# Fitting an antibody to a DUF7455 domain-containing protein

How can a binder cover hydrophobic side chains without stranding the polar groups beside them? That is the problem posed by this site on a DUF7455 domain-containing protein from Actinomycetes, where nonpolar residues, charges and a glycine-rich loop lie close together.

Target sequence: MENTTETTKLLVSDRCDVCGAQAYMRVQLAGGELLFCAHHGNANKAKLEPITLEWHDQSSDLNQA

Starting antibody Fv: VH: EVQLVESGAEVKKPGSSVKVSCKASGGSWNDYMISWVRQAPGQGLEWMGRIFLEFGVARYAQKFQGRVTITADESTSTAYMELSSLRSEDTAVYYCARTDPRTYTHPFDYWGQGTTVTVSS VL: QSALTQPASVSGSLGQSVTISCTGTSSDIGRYDYFSWYQQHPGKAPNLMIYDTNRASGVSNRFSGSKSGNTASLTISGLQAEDEADYYCSSFDGKNEWVFGGGTKLTVL

Structure prediction before any mutation:
Amino acid sequence: MENTTETTKLLVSDRCDVCGAQAYMRVQLAGGELLFCAHHGNANKAKLEPITLEWHDQSSDLNQA
Amino acid sequence: EVQLVESGAEVKKPGSSVKVSCKASGGSWNDYMISWVRQAPGQGLEWMGRIFLEFGVARYAQKFQGRVTITADESTSTAYMELSSLRSEDTAVYYCARTDPRTYTHPFDYWGQGTTVTVSS
Amino acid sequence: QSALTQPASVSGSLGQSVTISCTGTSSDIGRYDYFSWYQQHPGKAPNLMIYDTNRASGVSNRFSGSKSGNTASLTISGLQAEDEADYYCSSFDGKNEWVFGGGTKLTVL
């Protein structure tokens, strides 16, 4: 039994697969996952969302000090 | 029709590197992930890592982190796996295999024919 | 060591049925609880037989997959000589790595 918020939480050590910056989005596909910073996640959302099993978005954390 | 064709067999010395290619044909290049899976003689299958072709970004099994590099060349529809610091335990058949993330249901639906890499002194 | 446990070997007579099990923990199986099964004849690449509980294209209806909890099962009915091969299960685990079972050698008697 999974709590998707708890099991998908991203940490500072999690890095965007495109650029290496801190990841704020976890995108689960059937064949694996992609991690994105907010920029790359938003840039690719329209293309990826229809094939995504789960899109976890923590980018609201960017507004915290 | 999707086909994956791998480069030819290699004989390597300990401490060197090997780079195996996997050329894809049929279907759209950018829609797939390519994984590398190896099989030592008489042993089972071992996943090494994968690349999401559209973004050119790779993930590696923790066991191979630091020794494996997976890349792709869109212009030739070819993925590459490079394994460095070779040792005798790396003697294996190396397969590329496709996952189509768009269907959510087809892990490793097409496989290359395998590339034999022999590491010997 | 494999994260997914399979018996090392199974056997059955022509025309009979066998079932191959594949067991992992919830962390070995990840969030989506699906398995896949591969058949490999000597010297050949593996072939996808079952994804989740569905047969891959071109696979005989003698092959069926099922799952319950953390265990998947591949059942082969009406055994034929050509079914003699190695069989591997696979899942996408909680560390976002593909894992394979250790493989099961099927002998047809």

The prefixes H: and L: mark the binder's heavy and light chains, and target residues have no prefix. Numbering is sequential along each chain. Every structure here is computed, and every verdict on binding comes from a prediction, with nothing measured. Each mutant is compared with the baseline, the best design up to that point.

## H:R102→M + H:Y104→K + L:N96→D

What would you expect from applying these edits to the starting design?

Result: Expect stronger binding, probably. This mutant becomes the baseline.

The starting design cannot be placed reliably on the target, but the mutant can. In CDR-H3, H:M102 rests on I51 and H:K104 lies against I51 and L53, plausibly using lysine's long hydrocarbon stem. In CDR-L3, L:D96 hydrogen-bonds to the backbone of E33, despite their like charges. The edits arrive together, so none earns individual credit.

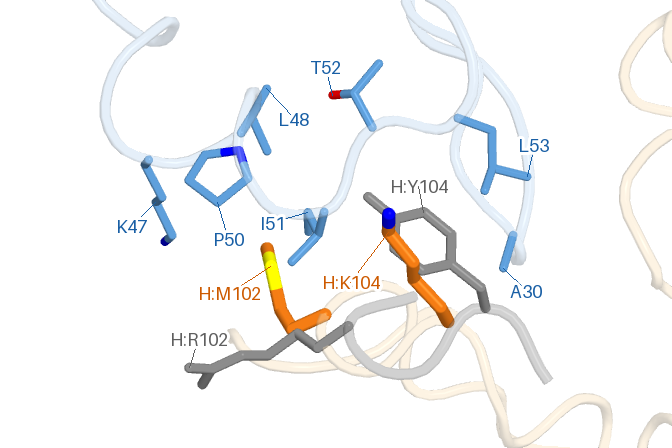
H:Y104→K and H:R102→M near I51 and L53, with old side chains gray, new ones orange and target residues blue. Dashes in these pictures mark polar contacts in a single prediction; only those that persist from model to model count as bonds in the text.

## H:M33→S + H:P101→W + H:M102→E

Would you regret ordering this mutant?

Result: Probably; predicted binding gets worse, and the baseline stays.

In the baseline, H:M33 of CDR-H1 meets G31, H:M102 meets I51, and H:P101 grazes both along with L29. The mutant has no dependable pose. Trading both methionines for polar residues may cost hydrophobic contact, or the tryptophan may fit poorly.

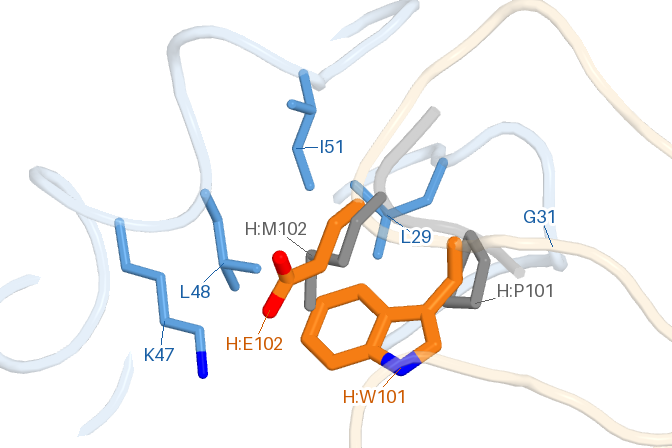
H:P101→W and H:M102→E near L29, G31 and I51.

## L:F92→Y

Does this mutant outperform the baseline at binding?

Result: Yes, it is predicted to, and the edit is carried forward.

L:F92 in CDR-L3 lies against Q28 and G32. Tyrosine keeps those contacts, reaches G31 and adds a hydrogen bond to Q28. Nearby, L:W98 gains a hydrogen bond to the G31 backbone. The added hydroxyl seems to satisfy a polar neighbor while the ring continues to cover the loop.

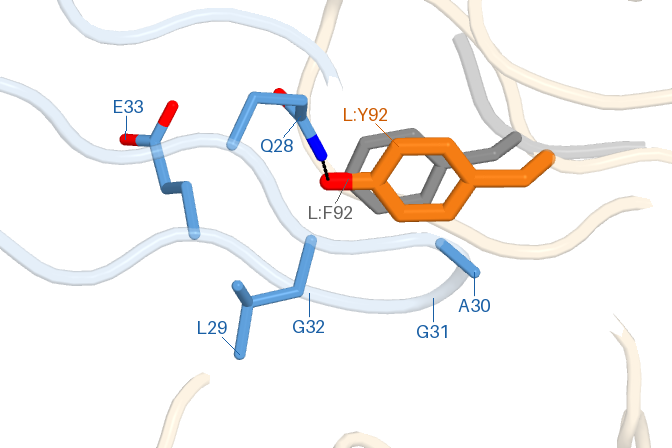
L:F92→Y near Q28, G31 and G32.

## H:P101→L + L:D96→N

How does this pair compare with the baseline?

Result: It is predicted to underperform and is set aside.

H:L101 sits against I51, which proline only brushes, and H:H106 gains contacts with A30 and the G31 backbone. However, L:N96 loses the hydrogen bond to the E33 backbone, and H:K104 leaves L53. The losses apparently outweigh the gains.

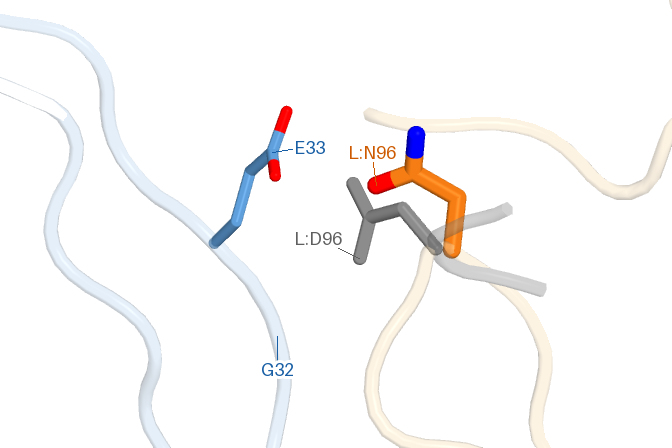
L:D96→N near G32 and E33.

## L:D96→N

With this edit alone, is binding tightened or loosened?

Result: Greatly loosened, according to the prediction. L:D96 stays.

Removing a negative charge beside E33 sounds helpful, but asparagine bonds to Q28 instead of the E33 backbone. L:W98 lets go of G31 and L:Y92 of G32, although H:R50 picks up a bond to the G31 backbone. Aspartate may therefore hold CDR-L3 in register. The milder setback when H:P101→L accompanies this edit suggests that leucine partly compensates.

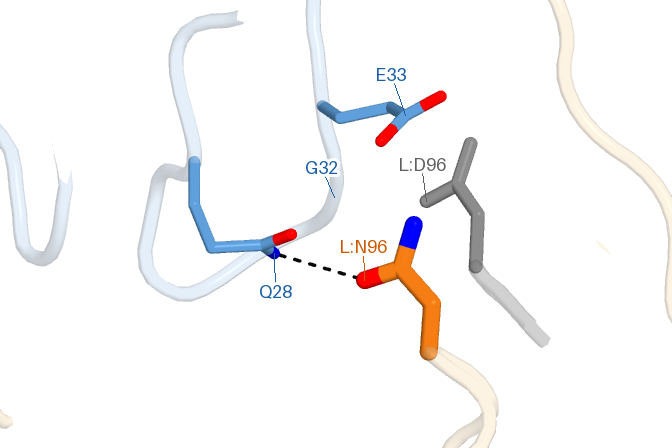
L:D96→N near Q28, G32 and E33.

## H:V57→N

Does this edit leave affinity intact?

Result: No, predicted affinity drops, so valine remains.

H:V57 in CDR-H2 rests against D17. Asparagine instead contacts L34 and hydrogen-bonds to the E33 backbone, while other binder residues gain contacts with A30 and L53. These contacts do not explain the decline, though stripping water from an amide may cost more than the new bond repays.

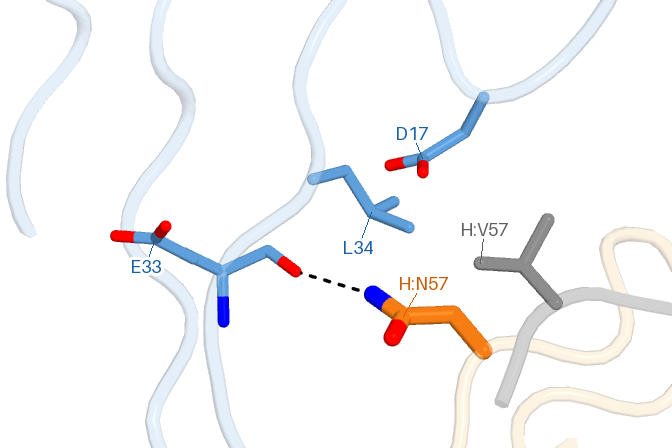
H:V57→N near D17, E33 and L34.

## H:K104→Y + L:W98→V

What would you expect if this mutant were tested against the target?

Result: Expect much weaker binding, likely. Neither edit is kept.

The baseline uses H:K104 to cover I51 and L53, and L:W98 to cover G31 and bond to its backbone. With both replaced, no reliable pose emerges. Valine has neither tryptophan's broad ring nor its side-chain hydrogen-bond donor, a plausible cause that cannot be separated from the loss of lysine.

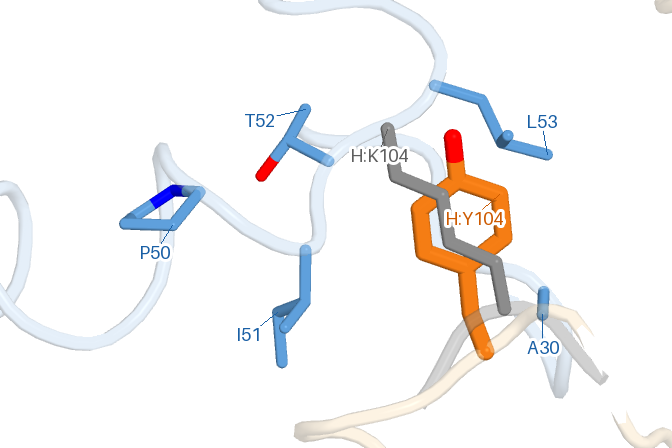
H:K104→Y near P50, I51 and L53.

## H:P101→W + L:Y92→T

As far as binding goes, is this an order you would regret?

Result: Probably; computed binding is worse, and the baseline stands.

H:W101 reaches L48 and I51, but L:T92 makes no lasting contact where tyrosine holds Q28, G31 and G32. The binder shifts, with H:M102 leaving I51 and H:K104 leaving L53. Threonine may be too short for its position, or tryptophan may displace its neighbors.

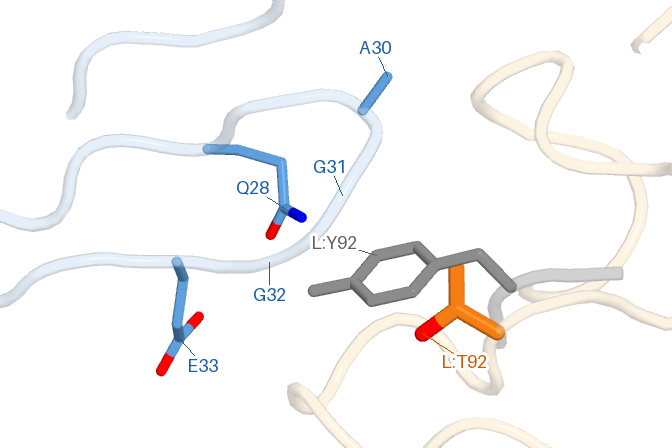
L:Y92→T near Q28, G31 and G32.

## H:P101→E + L:Y92→F + L:D96→T

Does this combination bind better than the baseline?

Result: No, it is predicted to fall far short and is discarded.

The complex becomes too uncertain to read. Phenylalanine lacks the hydroxyl available to bond with Q28, threonine replaces the aspartate that holds the E33 backbone, and glutamate brings charge to a position beside nonpolar L29 and I51. Any of these could contribute.

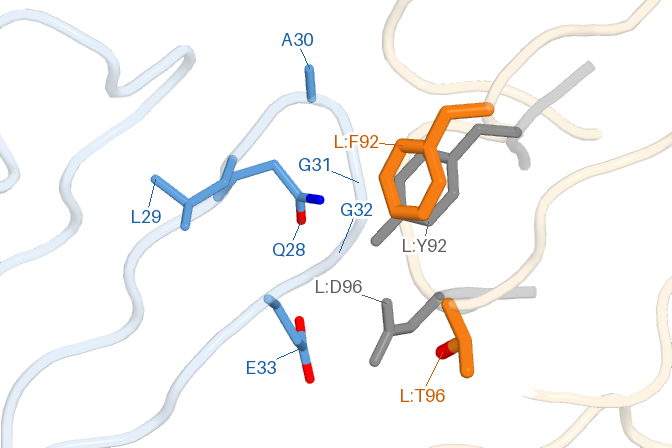
L:Y92→F and L:D96→T near Q28, G32 and E33.

## H:E54→G + L:R31→H + L:Y92→N

How do these edits affect the binder relative to the baseline?

Result: The mutant is expected to underperform by a wide margin, so the baseline holds.

Glycine removes the salt bridge from H:E54 in CDR-H2 to the target's helical K47, and asparagine removes the ring covering Q28, G31 and G32. L:R31 in CDR-L1 only skims T5, T8 and E54 beforehand. With no trustworthy pose for the mutant, the cause remains unresolved.

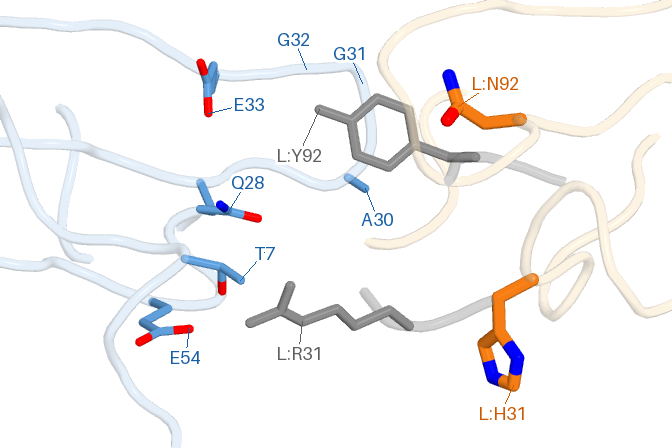
L:Y92→N and L:R31→H near Q28, G31 and the target's E54.

## H:R50→Y + H:F55→W + L:R31→H

Do these edits tighten or loosen binding?

Result: They loosen it, by the look of the model, and are dropped.

In CDR-H2, H:Y50 retains arginine's bond to the E33 backbone. H:W55 keeps L34, exchanges F36 for V18 and L48, and hydrogen-bonds to N44. Yet L:H31 has no stable contact, H:K104 loses L53, and L:D96 loses its backbone bond. Larger rings may buy local contact at the expense of the fit elsewhere.

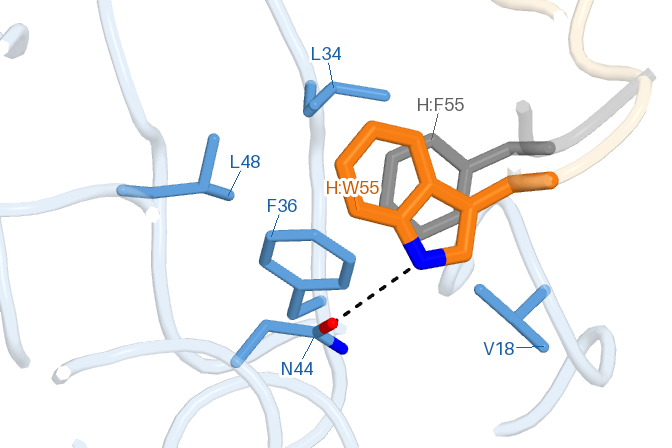
H:F55→W near V18, L34, F36, N44 and L48.

## L:R31→I + L:D33→S + L:D96→G

Does affinity survive these light-chain edits intact?

Result: No, predicted affinity drops sharply. The baseline is unchanged.

The mutant finds no convincing placement. In the baseline, L:R31 makes only glancing contact and L:D33 nothing persistent, so suspicion falls on L:D96, the partner of the E33 backbone. That fits the effect of L:D96→N, although glycine is not tested alone.

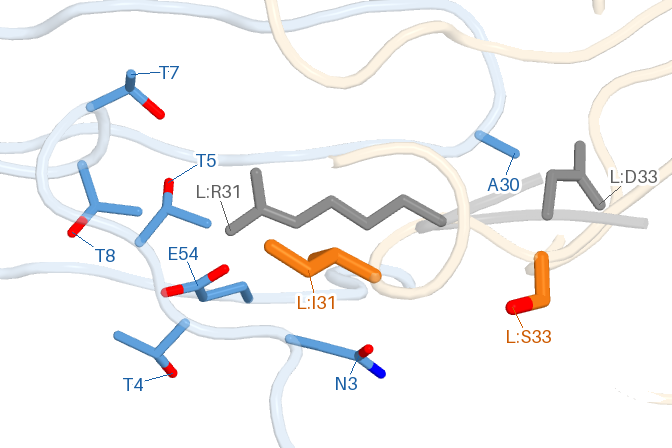
L:R31→I and L:D33→S near T5, T8 and the target's E54.

## H:F52→T + H:M102→E

What would you expect from this heavy-chain pair?

Result: Expect stronger binding, probably. Both edits enter the baseline.

H:F52 in CDR-H2 contacts L29 and L34, whereas threonine keeps only L34. H:E102 still lies against I51. Around them, H:P101 settles onto L29, H:T99 meets G31 as L:Y92 leaves it, and H:K104 gains a hydrogen bond to the P50 backbone. A smaller residue at H:52 may let CDR-H3 seat better, though neither edit is isolated. Glutamate at H:102, earlier part of a losing mutant, is tolerated in this setting.

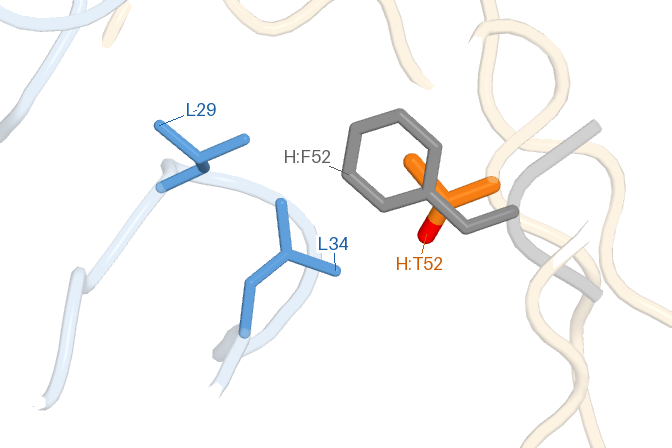
H:F52→T near L29 and L34.

## H:T99→I + H:P101→L

Would ordering this CDR-H3 pair be cause for regret?

Result: No, it improves predicted binding and becomes the baseline.

H:L101 spans L29 and I51, where proline covers only L29. H:I99 merely brushes A30 and G31, L:Y92 regains G31, and H:E102 leaves I51. Leucine bridging the hydrophobic side chains is an attractive explanation, consistent with its earlier apparent compensation, but isoleucine may also contribute.

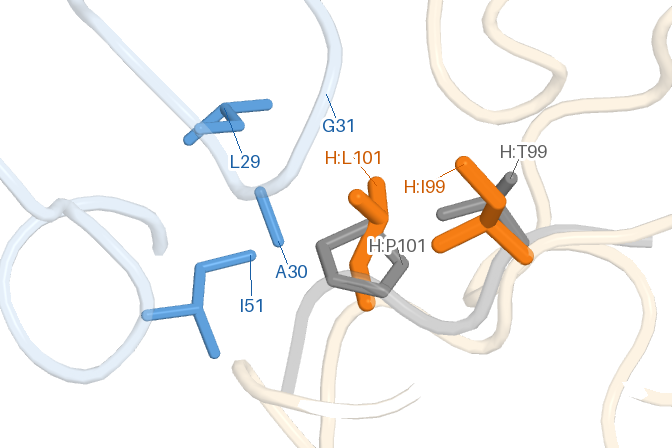
H:P101→L and H:T99→I near L29, A30, G31 and I51.

## H:M33→A + H:K104→Y + L:D96→N

Does this mutant outperform the baseline?

Result: No, its modelled binding is far poorer, and it is rejected.

The edits replace the methionine lying on L29 and G32, the lysine engaging P50, I51 and L53, and the aspartate bonded to the E33 backbone. No credible pose remains. L:D96→N is damaging alone in an earlier baseline, so the other edits' share is unclear.

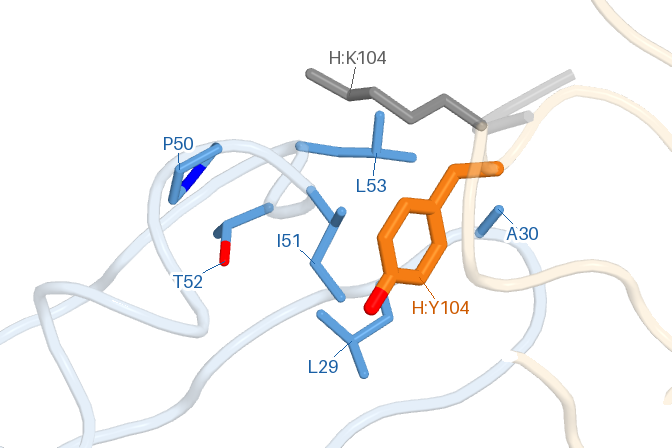
H:K104→Y near P50, I51 and L53, with the mutant laid onto the baseline's pose.

## L:R31→K + L:Y92→W

How does this pair measure up against the baseline?

Result: It is predicted to underperform badly and is not adopted.

In this baseline, L:R31 forms salt bridges with the target's E2 and E54. Lysine keeps the charge but only grazes T7, T8 and E54. L:W92 still covers Q28 and G32 but loses G31 and the Q28 hydrogen bond. Heavy-chain contacts also change, with H:M33 leaving L29 and H:F55 trading L48 for V18. Preserving charge and aromaticity appears insufficient when reach and bonding geometry change.

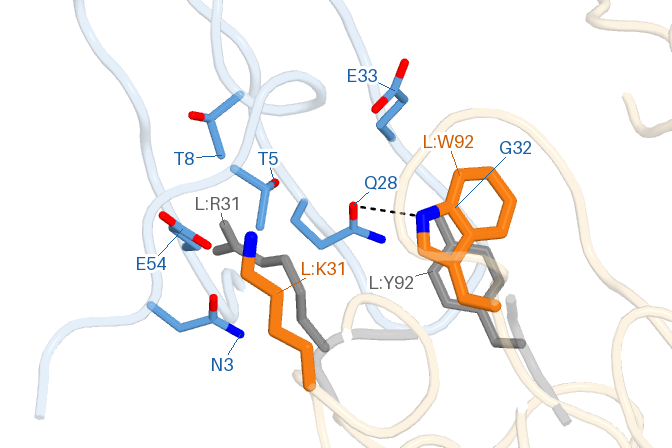
L:Y92→W and L:R31→K near Q28, G32, T8 and the target's E54.

## H:F52→T + H:T99→I + H:P101→L + H:R102→E + H:Y104→K + L:F92→Y + L:N96→D

These accumulated edits give the best design overall. It is predicted to bind far better than the start, and its interface is modelled with confidence.

Final sequence: VH: EVQLVESGAEVKKPGSSVKVSCKASGGSWNDYMISWVRQAPGQGLEWMGRITLEFGVARYAQKFQGRVTITADESTSTAYMELSSLRSEDTAVYYCARIDLETKTHPFDYWGQGTTVTVSS VL: QSALTQPASVSGSLGQSVTISCTGTSSDIGRYDYFSWYQQHPGKAPNLMIYDTNRASGVSNRFSGSKSGNTASLTISGLQAEDEADYYCSSYDGKDEWVFGGGTKLTVL

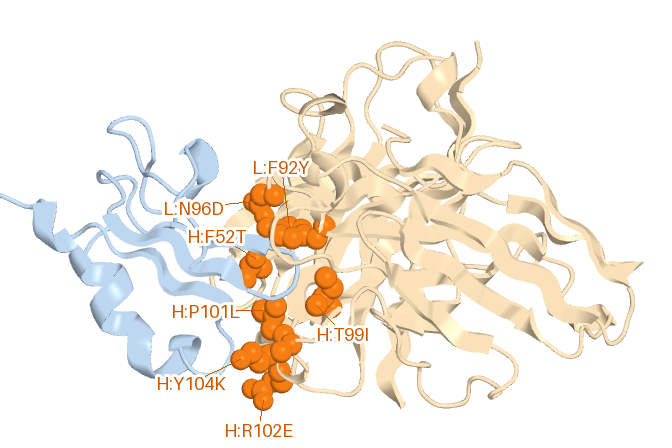
The final complex, with the target pale blue, the binder pale orange and side chains that differ from the start as orange spheres.

What does this target want from a binder? The predictions favor hydrophobic cover bordered by well-placed polar bonds. H:M33 and H:L101 cover L29, while H:L101 and the long H:K104 share I51, with lysine also reaching L53 and the P50 backbone. Around L34, the favored set is a small H:T52, an aromatic H:F55 and a nonpolar H:V57.

Along the glycine-rich loop and its flanking strands, the predictions favor tyrosine at L:92 for Q28, tryptophan at L:98 for the G31 backbone, and aspartate at L:96 for the E33 backbone. Salt bridges complete the interface: H:E54 with K47, H:R59 with D17, and L:R31 with E2 and E54. Single edits support the choices at L:92, L:96 and H:57; the others rest on combined edits or modelled contacts.

The predictions argue against swapping L:D96 for asparagine merely because it sits beside an acid, against giving up the hydroxyl of L:Y92, and against gaining local contact at the cost of established bonds elsewhere.